# Side-chain requirements of a minibinder against a Methylobacterium HNH motif protein

A site made largely of loops presents a binder with an uneven mixture of nonpolar side chains, exposed backbone and charged groups. Covering it displaces water, which is favorable over hydrocarbon but costly for polar groups left without a partner. An 85-residue helical minibinder faced this problem on an HNH endonuclease signature motif containing protein from Methylobacterium. All structures and binding effects described here came from computation rather than measurement.

Target sequence: MPRSLRGRTGSPPLQIAPRYERSSPRKRGYTGAWDKASAGYRRKHPFCAWCAQQGRITLCEVVDHKIPIVDGGEMFDRSIWWGLCRPHHDLKGQMETFARKTGQVQMLPIWCDEPDKRPAKFSSGLPGRG

Starting binder sequence: NRKRRKVLAFMRNARQQLRRLRRQGGNSPRKRKRIRVLKKALKILKIILRLVEGGQGPEAVLEFAEEMDEEEVAIAEHLQYAISQ

Co-folded model of the target and the binder:
Amino acid sequence: MPRSLRGRTGSPPLQIAPRYERSSPRKRGYTGAWDKASAGYRRKHPFCAWCAQQGRITLCEVVDHKIPIVDGGEMFDRSIWWGLCRPHHDLKGQMETFARKTGQVQMLPIWCDEPDKRPAKFSSGLPGRG
Amino acid sequence: NRKRRKVLAFMRNARQQLRRLRRQGGNSPRKRKRIRVLKKALKILKIILRLVEGGQGPEAVLEFAEEMDEEEVAIAEHLQYAISQ
Repeated sequence: MPRSLRGRTGSPPLQIAPRYERSSPRKRGYTGAWDKASAGYRRKHPFCAWCAQQGRITLCEVVDHKIPIVDGGEMFDRSIWWGLCRPHHDLKGQMETFARKTGQVQMLPIWCDEPDKRPAKFSSGLPGRG
Repeated sequence: NRKRRKVLAFMRNARQQLRRLRRQGGNSPRKRKRIRVLKKALKILKIILRLVEGGQGPEAVLEFAEEMDEEEVAIAEHLQYAISQ
């Protein structure tokens, strides 16, 4: 019996992977829907929005939620999506941490959309040197 | 003119990126896509520049959509929005 009620009697482990090796069906379906939606978004919004605010044309590499999901952002609320290059996605994570530490998470969409209103350490984005 | 300066800044940046990519070795599909997109962006920025210098808003570039492929339309929509902000 490939999948065994008794388990260990020489049956190969049929398709019983440990659950931690496979995401739950809900998580895999959710991830799949997001991958599709974000790929479509990047086709229509091919540039990093943060770089665009600086007058730079840099290809988008990730679709970011202006309000992180863990802070109450809705996954498929397109009004809080924007495209970022990898370096600005990392910087946005730092800005999120700052917002949480200072009780200002509600400011994140404004800080994303209006660079002049960002805290000073984030206002200009990344310097030209890596 | 603020919008004109933005267009010129986008053009300078795109040209700098193209120079860097062309110096790099290799010809991966990703590199080819980056070059293609930047060339199309420069084409569109030149149209936007003429429109802005003629006193029109950047969004007027979308009136040329019938002369553009789908990728160019997406780039034009993105650029006119970014310049208008």

In the starting model, binder helix 1 placed F10, N13 and Q17 along the target segment from A52 to I57. Helix 2 set V37 and L38 against target F47, I57 and L59, and paired R30 with target E61. On helix 4, A74 met target K44, while I75, H78 and L79 gathered around target F47. Each mutant was made from, and compared with, the best design so far.

## 1. L79F

L79F greatly increased predicted affinity. The leucine on helix 4 had touched target F47, whereas phenylalanine reached both F47 and I57. The larger ring probably filled the space between these nonpolar side chains more completely. The mutation was carried forward.

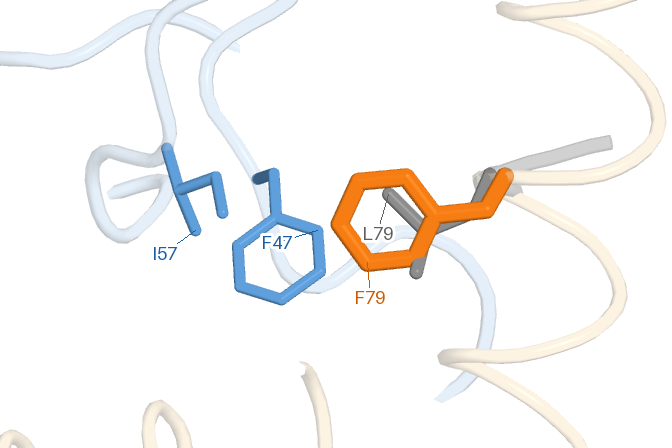
L79F beside target F47 and I57, with the old side chain in gray, the new one in orange and target residues in blue. These views use one predicted model apiece and draw its polar contacts as dashes; only those that persist from model to model count as bonds in the text.

## 2. G57E/E77K

With G57E/E77K, computed binding went up. Neither binder position, 57 in a loop or 77 on helix 4, made a lasting contact with the target before or after. The contacts therefore did not explain the gain, and neither mutation could be credited alone. Both were kept.

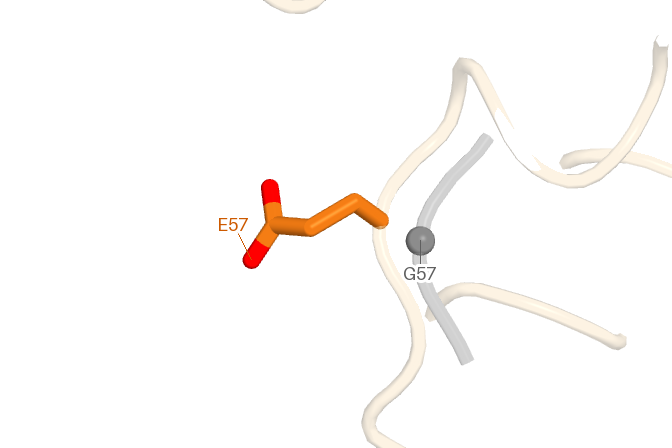
The binder's G57E mutation, with no target residue near enough to be drawn.

## 3. F10Y

Predicted binding was weaker with F10Y. Phenylalanine on helix 1 had rested against target A52, G55, R56 and I57, but tyrosine retained only G55 and I57. Binder N13 and L38 also lost their packing against target R56 and I57, respectively, although binder R34 gained target L59. The added hydroxyl may have been too bulky or too polar for this niche, and F10 stayed.

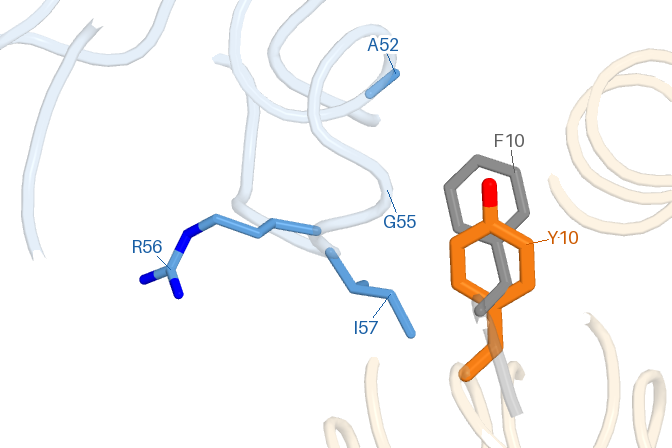
F10Y with target A52, G55, R56 and I57.

## 4. F10A/L38E

F10A/L38E decreased predicted affinity. Alanine reached only target G55, and glutamate merely grazed target I57, where leucine had packed. The binder shifted: N13 moved its hydrogen bond from the backbone of target I57 to that of G55, and Q17 lost its own bond to I57. Removing the ring and placing a charge beside a nonpolar residue could both have contributed. Neither mutation was kept.

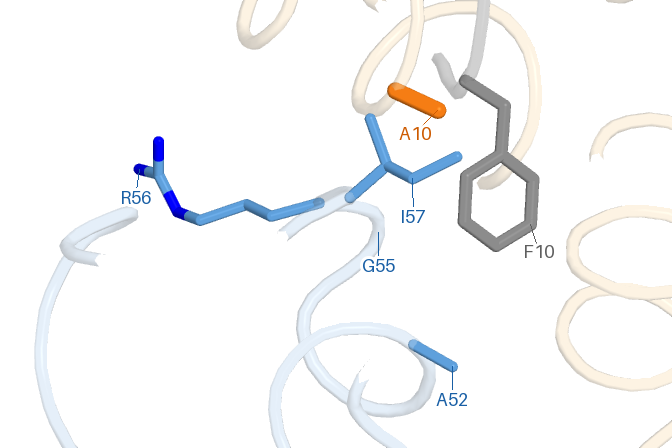
F10A with target A52, G55, R56 and I57.

## 5. N13W

Computed binding went down sharply with N13W. Asparagine had lain against target R56 while hydrogen-bonding to the backbone of target I57. The mutant could not be placed reliably on the target, so its contacts were unknown. A bulky indole probably could not fit where the small amide had approached the backbone. N13 was retained.

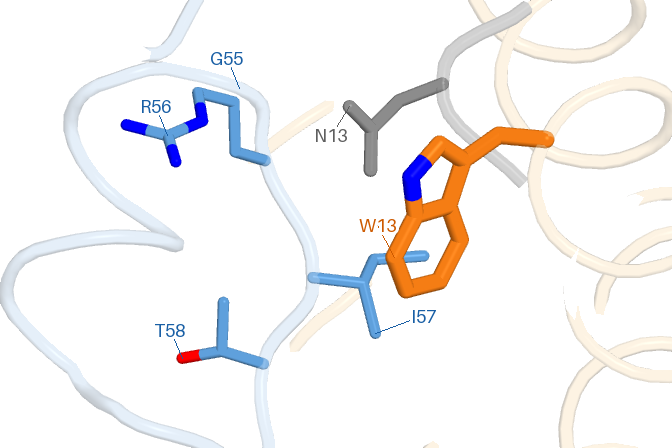
N13W with target G55, R56, I57 and T58.

## 6. V37P

V37P weakened predicted binding. Valine on helix 2 had contacted target F47 and L59, while proline contacted P46 and F47. Binder R34 gained contacts with target L59 and E61, but binder K33 lost L59 and L38 lost target I57. Proline lacks a backbone amide hydrogen and may have distorted the helix. The mutant was set aside.

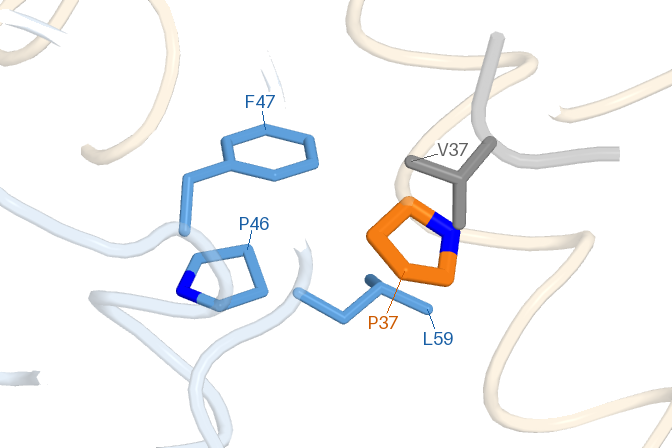
V37P with target P46, F47 and L59.

## 7. V37M

Predicted affinity increased with V37M. Methionine preserved valine's contacts with target F47 and L59 and added P46, while binder R34 and A41 came against target L59 and F47, respectively. The long, flexible side chain appeared to span a nonpolar patch that valine and proline each covered only in part. V37M joined L79F/G57E/E77K in the best design so far.

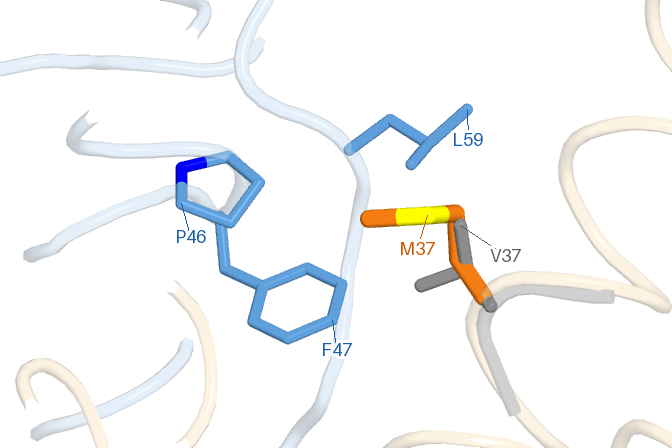
V37M with target P46, F47 and L59.

## 8. F10M/A82I

F10M/A82I made predicted binding much weaker. Of the target residues around F10, methionine kept only I57, and I82 on helix 4 lost alanine's faint contact with target A52. Binder M37 and A41 also came away from target F47. Loss of the ring was a plausible cause, but an effect of the larger residue at 82 could not be excluded. Both mutations were dropped.

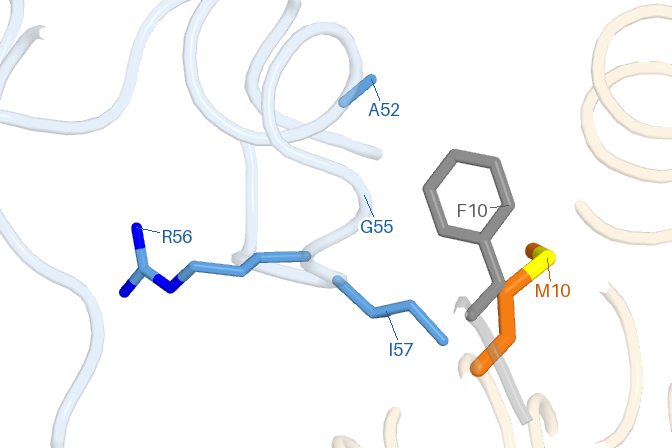
F10M with target A52, G55, R56 and I57.

## 9. G25P

G25P left computed binding essentially unchanged. This binder loop position had no stable target contact as either glycine or proline, and it apparently tolerated a stiffer backbone. The mutation was not adopted.

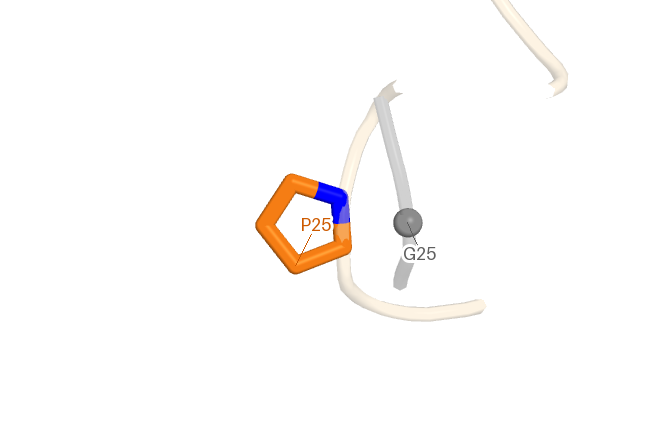
G25P, with no target residue close enough to be shown.

## 10. A74M

Predicted affinity held steady with A74M. Methionine on helix 4 touched target K44 and P46, just as alanine did in the best design so far. Its extra length found no new partner, and A74 stayed.

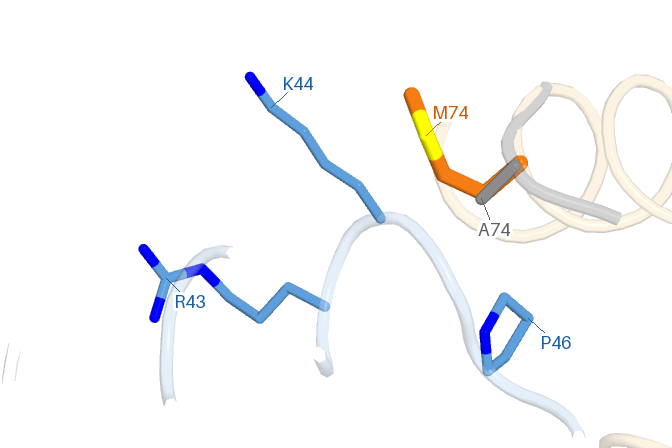
A74M with target R43, K44 and P46.

## 11. A74F

With A74F, predicted binding was about the same. The ring kept target K44 and exchanged P46 for R43. Binder E70 gained a salt bridge to target R43, while binder A41 lost target F47. Position 74 seemed to accept large side chains without benefiting from them, and alanine was retained.

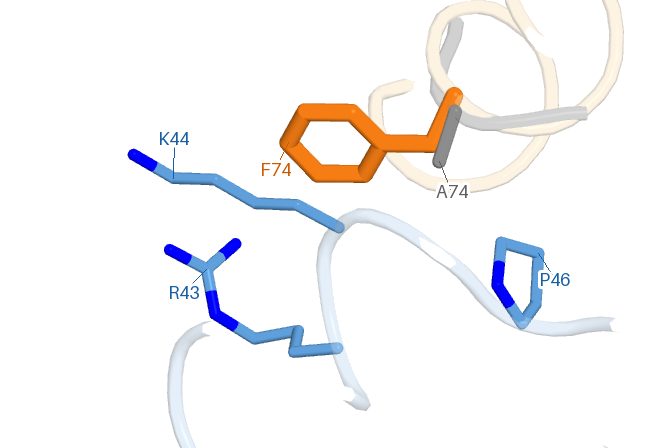
A74F with target R43, K44 and P46.

## 12. R20A

R20A had little effect on predicted affinity. Arginine on helix 1 had only brushed target R129 and G130, and alanine made no lasting contact, suggesting that this edge of the site contributed little. The mutation was not carried forward.

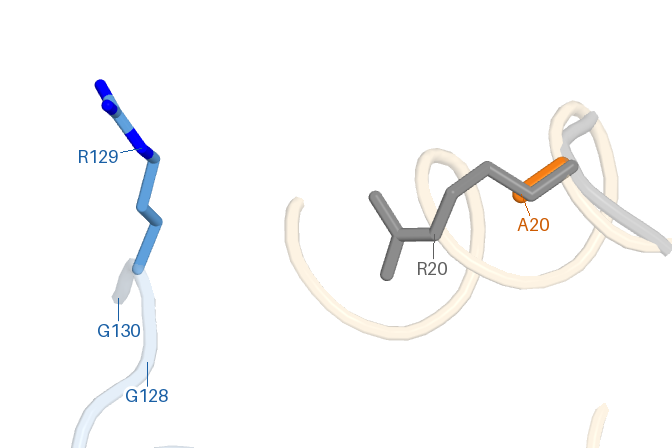
R20A with target G128, R129 and G130.

## 13. F10R/R30D

Computed binding went down with F10R/R30D. R10 hydrogen-bonded to the backbone of target A52 and touched G55, but gave up the ring's packing against R56 and I57. D30 lost the salt bridge to target E61, and binder M37 and A41 lost target F47. The new hydrogen bond apparently did not offset these losses, although the effects of the two mutations could not be separated. Neither was kept.

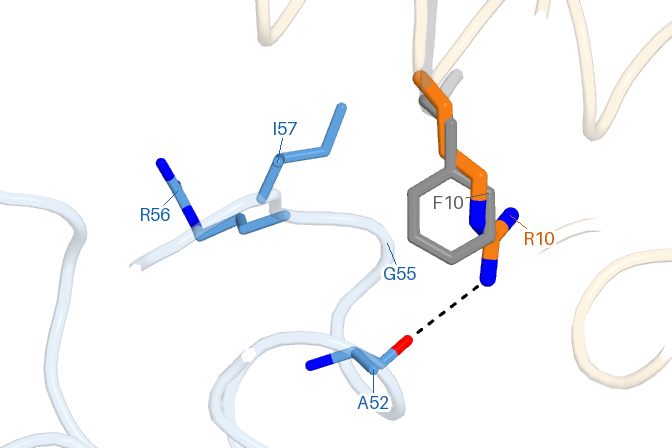
F10R with target A52, G55, R56 and I57.

## 14. Q17M/M37D

Q17M/M37D lowered predicted affinity. M17 lay against target I57 and L59 but could not reproduce glutamine's hydrogen bond to the I57 backbone. D37 retained target P46 and lost F47 and L59. Among other rearrangements, binder L38 moved from target I57 to F47. The missing hydrogen bond, the short charged side chain on a nonpolar patch, or both may have been responsible. The mutant was discarded.

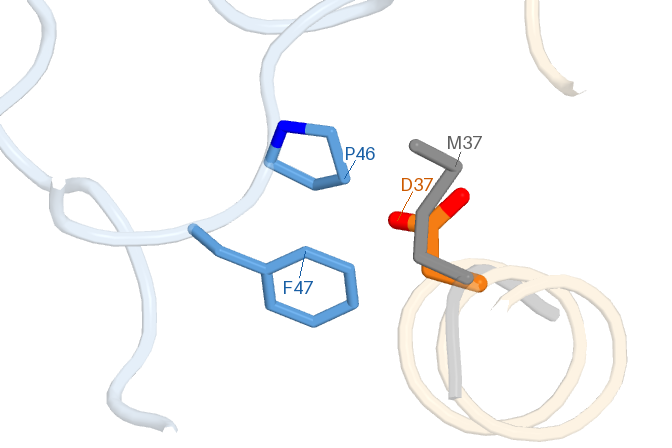
M37D with target P46 and F47, with the old binder superimposed on the new pose.

## 15. R30Y

Computed binding stayed level with R30Y. The salt bridge from helix 2 to target E61 gave way to tyrosine packing against target L59. Either the two interactions were of similar value or neither mattered much. R30 remained.

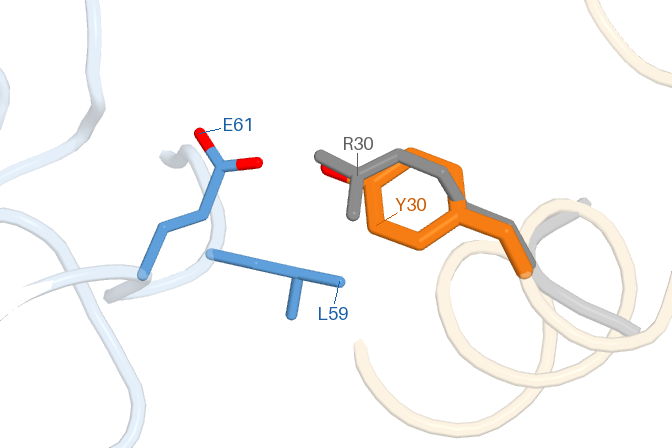
R30Y with target L59 and E61.

## 16. R20L/A82S

R20L/A82S left predicted binding much as it was. Leucine lost arginine's marginal contact with target R129 and G130, and serine skimmed target A52 as alanine had. Both positions appeared peripheral to the interface, and neither mutation was adopted.

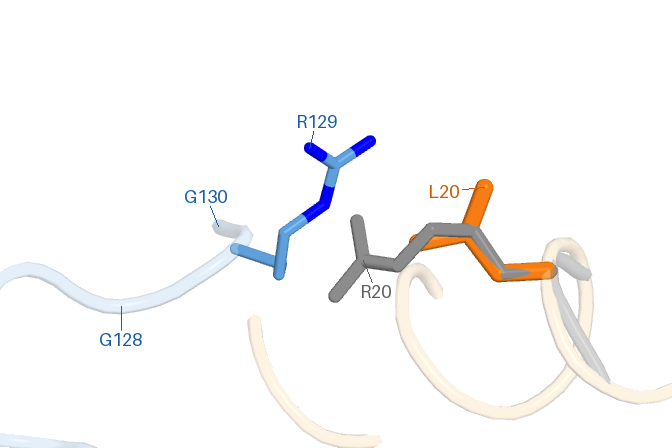
R20L with target G128, R129 and G130.

## 17. G26N/H78Q

Predicted affinity was effectively unchanged by G26N/H78Q. Binder loop position 26 made no steady target contact in either form. Q78 preserved histidine's packing against target F47, added target H45 and hydrogen-bonded to the F47 backbone. That bond may only have repaid the cost of removing water from the polar groups. The pair was not kept.

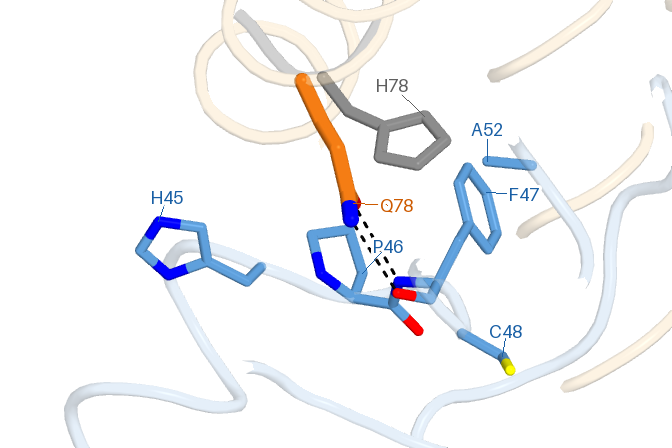
H78Q with target H45, P46, F47, C48 and A52.

## 18. L38K/F79A

With L38K/F79A, predicted affinity decreased steeply. L38 had contacted target I57 and F79 had bridged target F47 and I57, whereas the mutant had no dependable binding geometry. Introducing a charge and removing a ring probably disrupted the nonpolar center of the interface, though each mutation's share was unknown. Both were rejected.

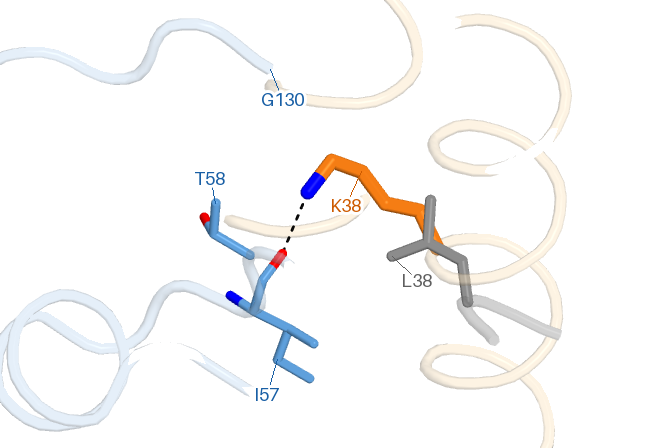
L38K with target I57, T58 and G130.

## 19. A14M/L21E

A14M/L21E made predicted binding far weaker. On helix 1, A14 had only grazed target I57 and L21 had no regular target contact. The mutant's placement was uncertain, so the contacts offered little explanation. Methionine may have crowded target I57, or glutamate may have disturbed the binder's own fold. Neither mutation was retained.

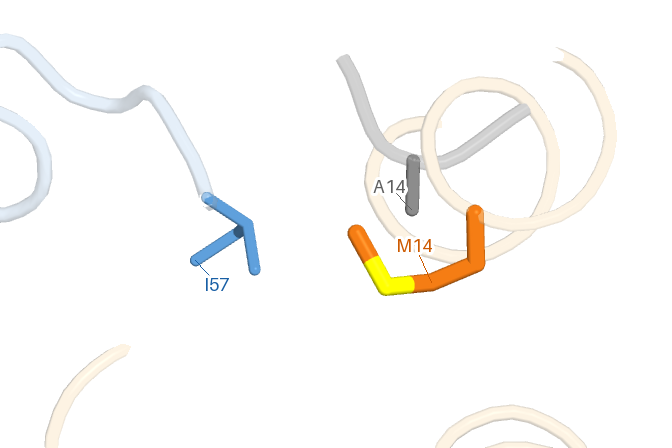
A14M with target I57.

## The best design and what the target favored

The best design overall was mutant 7, which carried V37M/G57E/E77K/L79F. Its predicted binding was far stronger than that of the starting design, and its interface was modelled with confidence.

Final binder sequence: NRKRRKVLAFMRNARQQLRRLRRQGGNSPRKRKRIRMLKKALKILKIILRLVEGGQEPEAVLEFAEEMDEEEVAIAKHFQYAISQ

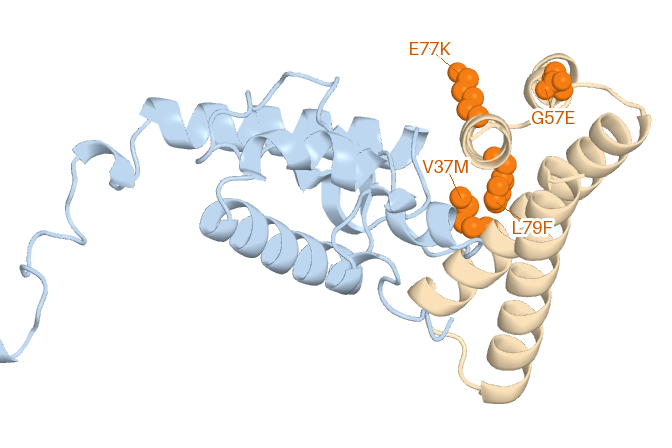
The whole final complex, with the target in pale blue, the binder in pale orange and the side chains that differ from the start as orange spheres.

The predictions favored broad nonpolar coverage of target P46, F47, I57 and L59. Phenylalanine at binder position 79 linked F47 to I57, and methionine at 37 spanned P46, F47 and L59, with binder L38, A41 and I75 packed nearby. At binder position 10 they favored phenylalanine against the target segment from A52 to I57. Every mutant that replaced it fared worse, although only tyrosine was tested alone.

The favored polar contacts came from the amides of binder N13 and Q17, which hydrogen-bonded to the backbone of target I57, though Q17 was never changed by itself. Binder positions 20, 25, 26, 30, 74 and 78 each accepted at least one substitution with little computed effect, and added contacts there brought no clear gain.

The predictions argued against a bulky residue at binder position 13 and proline at 37. Less directly, because the evidence came from paired mutations, they also argued against charges at 10, 21, 37 or 38, added bulk at 14 and a small side chain at 79. Overall, they favored close-fitting aromatic and aliphatic side chains over the target's nonpolar patch, bordered by amides that paired with its exposed backbone.